# Tuning a minibinder against ApaG

The target is ApaG from a Gammaproteobacteria bacterium, annotated as a Co2+/Mg2+ efflux protein. Its binding site is a surface of beta strands bordered by loops.

Target sequence: MEASEFIKIDVTTSYIREQSDPVCGRYVFSYSIKIRNDGDERVRLLRRYWHIRDEIGKIQEVNGDGVVGQKPVILPKQTFEYTSAAIISTETGTMRGNYEMEYLSGEKFIAPVDPFLLAIPHVTH

Starting binder, 76 residues in a four-helix fold: MERFSQKEHEAVIKAMKEAGKKGDKKKAFFSVLDNLSEEHRDYILAIYYELKKSGKMSEKEIIDFLFDFIIKYFMI

The target's strand from T83 to I87 lies against binder helices 1 and 4. Around it are the target's polar loop residues E18, Q19 and R26, a loop containing V68 and G69, and a hydrophobic patch around V62 and A86, with R48 nearby.

Every structure and outcome here is computed, and none comes from measurement. Each candidate is compared with the template, the best design so far. Substitutions always refer to the binder.

## G20->P and M75->Q

What happens with proline in helix 1 and glutamine in helix 4?

Prediction: The candidate ranks lower and is dropped. Binder G20 only grazes target E18, while binder M75 hydrogen-bonds through its backbone to target S84. The new complex has no reliable pose. Proline may disrupt the helix, but its effect cannot be separated from the glutamine's.

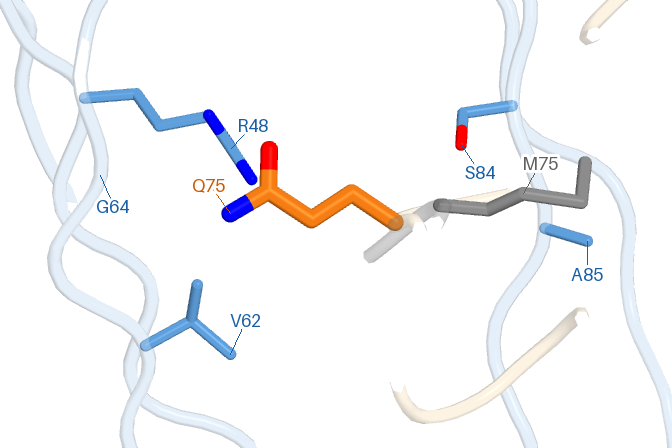
M75->Q laid onto the template's pose near target V62 and S84, with the old side chain gray, the new one orange and target residues blue. The close-ups each come from a single predicted structure, whose polar contacts are dashed; the discussion ignores those that don't recur across predictions.

## H9->T and D68->E

How does a smaller residue at 9 combine with a longer acid at 68?

Prediction: The ranking is about unchanged, and the template stays. Binder T9 still touches target S84 but loses histidine's hydrogen bond to it and the contact with target V68. Binder E68 keeps target I87 but loses the salt bridge to target R26. Those bonds may be dispensable, or offset by new packing of binder I71 against target V28.

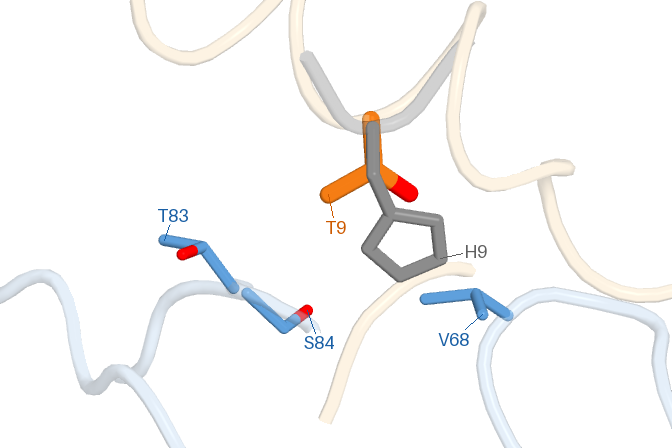
H9->T beside target V68, T83 and S84.

## I13->Y and F67->L

What follows from adding a ring at 13 and removing one at 67?

Prediction: This is a poorer predicted binder, so it is set aside. In the template, binder I13 rests on target T83, S84 and A85, and binder F67 on target Q19. The candidate cannot be placed with confidence. Tyrosine may crowd the strand, or leucine may cover Q19 less well.

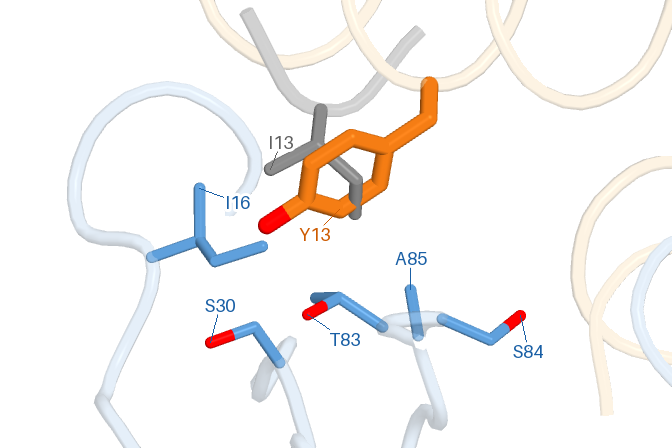
I13->Y near target I16, T83, S84 and A85.

## G20->D and I71->F

How does the site respond to an acid at 20 and an aromatic at 71?

Prediction: The candidate is inferior by the score and is not kept. Binder I71 normally lies against target A85, A86 and I87, but now no dependable pose emerges. Phenylalanine may be too bulky there, and aspartate may repel target E18.

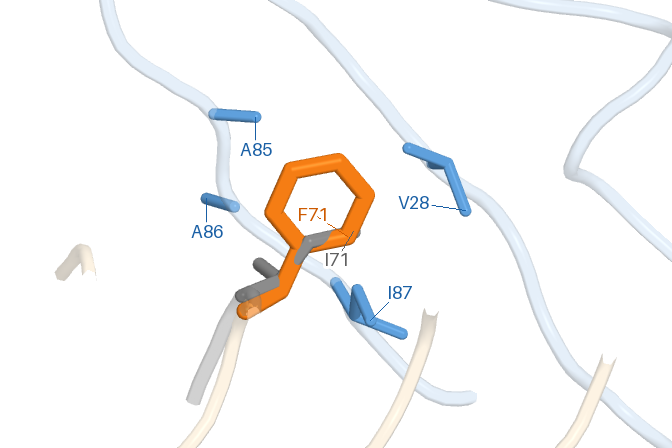
I71->F with target V28, A85, A86 and I87.

## G20->K and I71->K

What if both positions take lysine instead?

Prediction: This candidate is expected to be a weaker binder, and the template stands. Its placement is uncertain. Lysine at 20 could in principle pair with target E18, so the likelier cost is a charge at 71, where isoleucine meets nonpolar side chains.

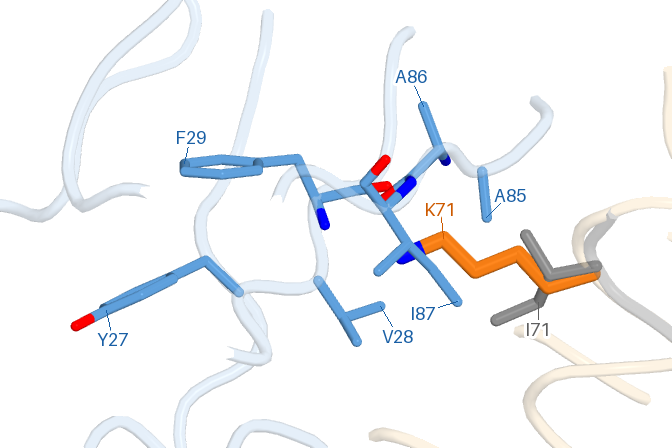
I71->K laid onto the template's pose, near target V28, A85, A86 and I87.

## R3->Q and I76->V

What comes of removing a charge near one terminus and trimming a side chain at the other?

Prediction: The candidate ranks far higher and becomes the template. Binder R3 sits near target R48, positive against positive, whereas neutral Q3 hydrogen-bonds to the backbone of target V68 and G69.

Binder V76 keeps isoleucine's packing against target V62 and A86 and its backbone bond to R48. It loses target I52, and packs against target Y31 in place of a hydrogen bond. Trading repulsion for hydrogen bonds at 3 is a plausible explanation, though either substitution may contribute.

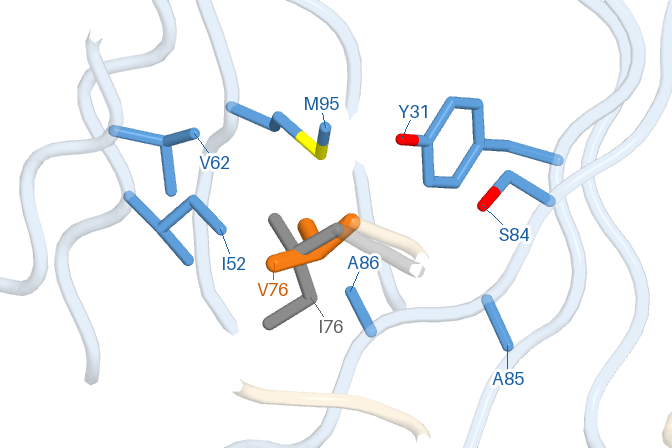
I76->V among target Y31, I52, V62 and A86.

## F67->V and I71->T

How does helix 4 fare with two smaller, beta-branched residues?

Prediction: The pair is predicted to be very harmful and is discarded. No trustworthy pose remains. Shrinking binder F67 and I71 probably removes packing against target Q19 and the strand around A85, and both replacements are modest helix formers.

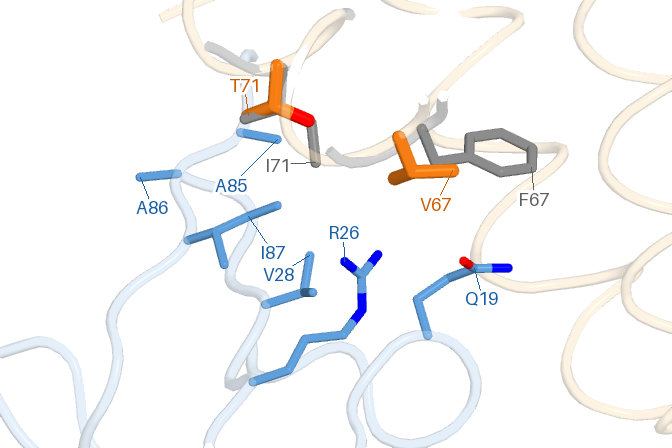
F67->V and I71->T near target Q19, R26, A85 and I87.

## K26->E and D68->T

What if helix 2 gains an acid while helix 4 loses one?

Prediction: This is a better predicted binder, and both substitutions carry forward. Binder T68 replaces aspartate's salt bridge to target R26 with a hydrogen bond and still touches target I87. The backbone of binder D64 also gains a bond to that arginine. Binder position 26 has no lasting target contact before or after, so any contribution from it is probably indirect.

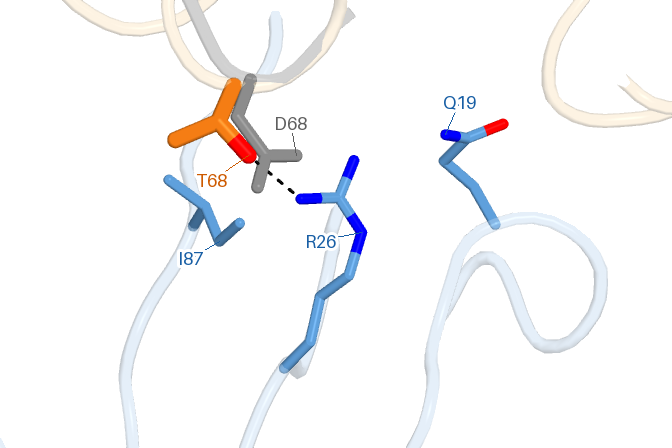
D68->T beside target Q19, R26 and I87.

## M16->I, L45->S and L66->A

What is the effect of branching at 16 while shrinking two leucines?

Prediction: The candidate ranks lower and is left behind. Binder M16 touches target I16, Q19 and V28, and isoleucine loses V28. Binder Q6 loses its bond to the backbone of target E81, while binder Q3 gains one to target R48. Positions 45 and 66 have no persistent target contact, so losing their leucines may instead loosen the binder's own fold.

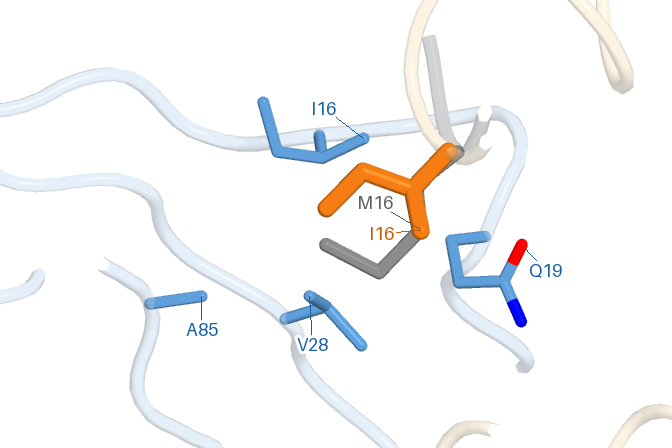
Binder M16->I near target I16, Q19, V28 and A85.

## K17->R, D64->M and M75->Q

How do arginine in helix 1 and two polarity swaps in helix 4 play out?

Prediction: The result is expected to be a much weaker binder and is not adopted. In the template, binder K17 touches target I16, and binder D64 and M75 make backbone bonds to target R26 and S84. The candidate has no reliable placement. Backbone bonds need no particular side chain, so the contacts do not readily explain this loss.

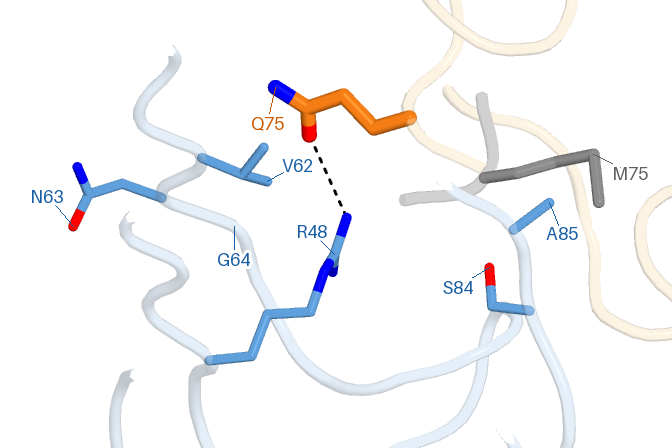
M75->Q near target R48, V62, S84 and A85.

## S31->K and N35->K

What do two more lysines on helix 2 do?

Prediction: They are predicted to be harmless, ranking about level with the template, which stays. Neither position steadily contacts the target before or after, consistent with the lack of effect.

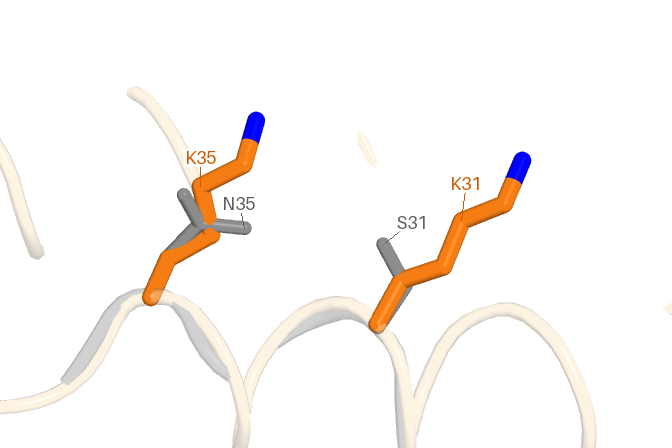
S31->K and N35->K, with no target residue close enough to draw.

## H9->V, M16->I and K21->R

How does isoleucine at 16 fare alongside valine at 9 and arginine at 21?

Prediction: The candidate is superior by the score and becomes the template. Binder V9 gives up histidine's bond to target S84 and only brushes the surface. Binder I16 now lies against target E18 and Q19, leaving target I16 and V28. Position 21 still makes no steady contact.

Other contacts shift too. Binder K17 gains packing against target E18, and binder K25 bonds to that residue's backbone. Binder Q6 gains target Y82 but loses hydrogen bonds to target V68 and Q70, and binder I13 loses target T83. Closer engagement of the E18 loop may outweigh these losses. Since M16->I also appears in a lower-ranked candidate, its companions seem to matter.

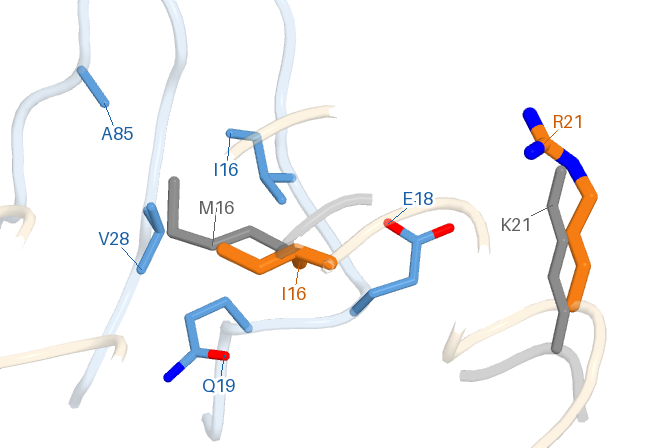
Binder M16->I and K21->R with target I16, E18, Q19 and V28.

## F4->W, K25->L and V76->A

What happens with a larger ring at 4, no charge at 25 and a smaller residue at 76?

Prediction: The candidate ranks far lower and is dropped. Its pose is unresolved. Leucine cannot make side-chain hydrogen bonds where binder K25 meets target E18 and Q19, and alanine may underfill the patch at target V62 and A86. Binder F4 only skims target V68 and G69, leaving tryptophan's role unclear.

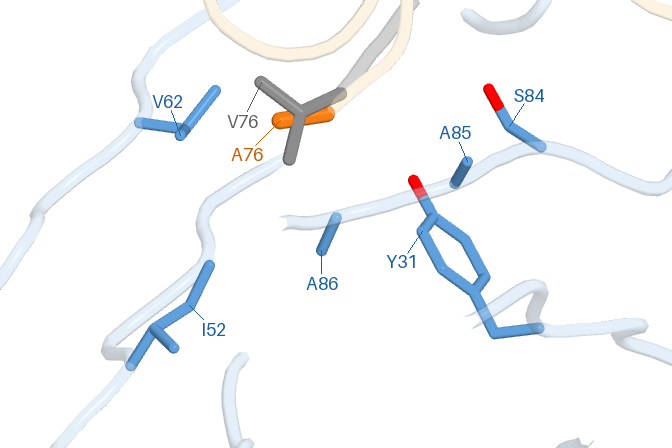
V76->A among target Y31, I52, V62 and A86.

## Q6->H and F67->S

How does the interface take histidine at 6 and serine at 67?

Prediction: This is a much poorer predicted binder, so the template holds. Binder Q6 fits against target V68 and Y82 and bonds to the backbone of target T83. Histidine may not reproduce that geometry, and serine offers target Q19 little of phenylalanine's surface. Without a dependable pose, both explanations remain tentative.

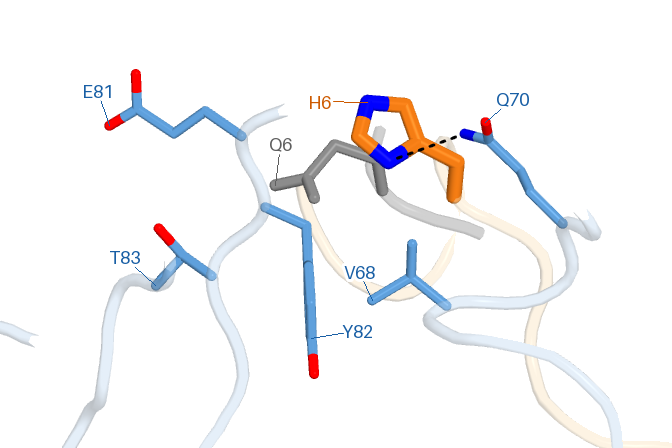
Q6->H near target V68, Q70, Y82 and T83.

## G20->A and F65->K

What results from a methyl group at 20 and a charge at 65?

Prediction: Together they are predicted to be very harmful, and neither is kept. Binder A20 packs against target E18, which glycine hardly reaches, but binder I16 and K17 lose that contact, and binder K25 loses its bond to target Q19. Binder Q6 regains a backbone bond with target V68, and binder V9 and I13 gain packing against target S84.

These mixed changes do not clearly explain so large a drop. Alanine may displace its neighbors from the loop, or lysine at 65, which has no steady target contact, may destabilize the fold.

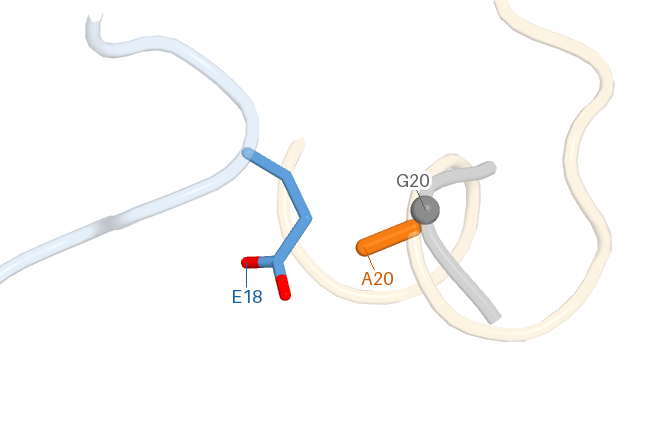
G20->A beside target E18.

## Q3->L, F67->M and V76->W

What if three contact positions take new hydrophobic side chains?

Prediction: The candidate is far inferior by the score and is set aside. It finds no convincing pose. Leucine lacks the amide that binder Q3 can offer the backbone of target V68 and G69, and tryptophan may overfill the patch at target V62 and A86. Methionine also removes the ring beside target Q19.

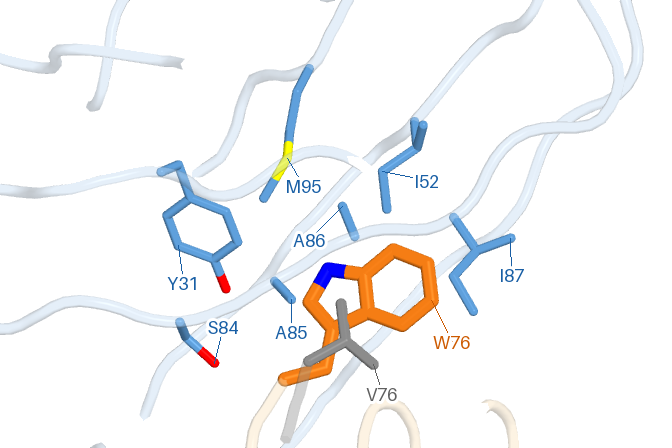
V76->W among target Y31, I52, A86 and M95.

## V9->M, K17->P and I71->T

How do methionine and proline in helix 1 combine with threonine at 71?

Prediction: A much weaker binder is expected, and the template is unchanged. The complex cannot be modelled confidently. Proline may kink the helix where binder K17 meets target E18, and threonine puts a hydroxyl where binder I71 meets target A85 and I87. Whether methionine suits the loose contact at 9 is unknown.

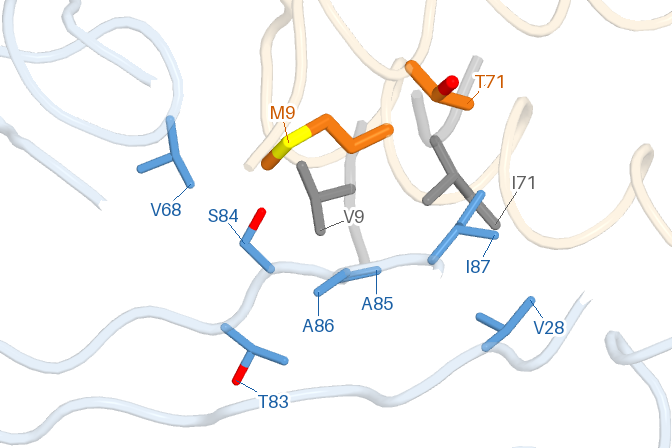
V9->M and I71->T near target V68, S84, A85 and I87.

## S31->K and Y49->E

What does lysine at 31 do when paired with glutamate in helix 3?

Prediction: The candidate ranks lower and is not kept. Neither position has a lasting target contact, so the interface offers no explanation. S31->K appears earlier in a harmless pair, which points tentatively to Y49->E, perhaps through lost packing within the binder.

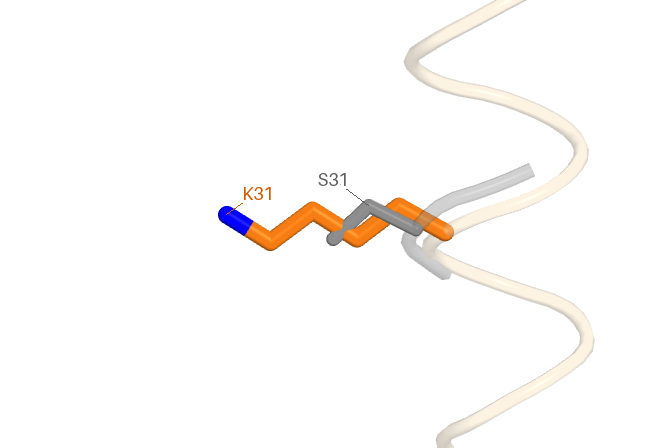
S31->K, with no target residue near enough to show.

## What this target wants from a binder

The best design is the template formed by H9->V, M16->I and K21->R, which also carries R3->Q, I76->V, K26->E and D68->T. It ranks far higher than the start, and its predicted interface is confident.

Final sequence: MEQFSQKEVEAVIKAIKEAGRKGDKEKAFFSVLDNLSEEHRDYILAIYYELKKSGKMSEKEIIDFLFTFIIKYFMV

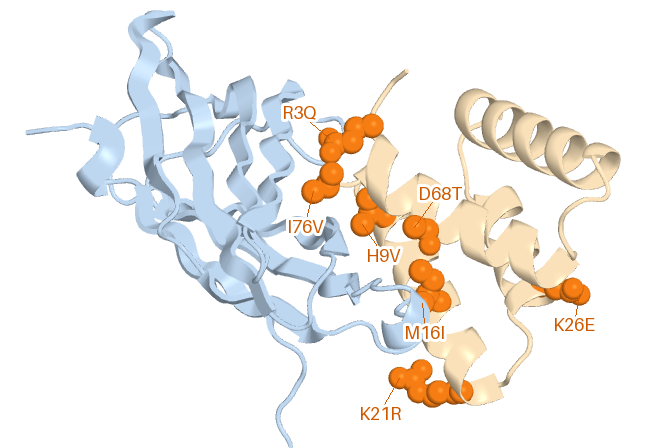
The final complex, with the target pale blue, the binder pale orange and side chains that differ from the start as orange spheres.

The predictions favor medium-sized hydrophobic side chains on the strands: binder I71 against target A85 and I87, and binder V76 against target V62 and A86. Backbone bonds from binder M75 and V76 to target S84 and R48 secure that end. Near the other terminus, they favor neutral glutamines at 3 and 6, which bond to the target's backbone.

Around target I16, E18 and Q19, the favored design combines packing from binder I13, I16, K17 and aromatic F67 with hydrogen bonds from binder K25, D64 and T68. In the final model, target R26 forms a salt bridge with binder D64 and rests against binder T68. Binder positions 9 and 68 appear to accept several side chains.

Because substitutions come in groups, individual preferences remain inferences. The predictions argue against positive charge near target R48, proline in helix 1, replacing binder G20, F67, I71 or M75, and very small or very large residues at 76. They also favor keeping binder L45, Y49, F65 and L66, which may support the fold that holds the interface in place.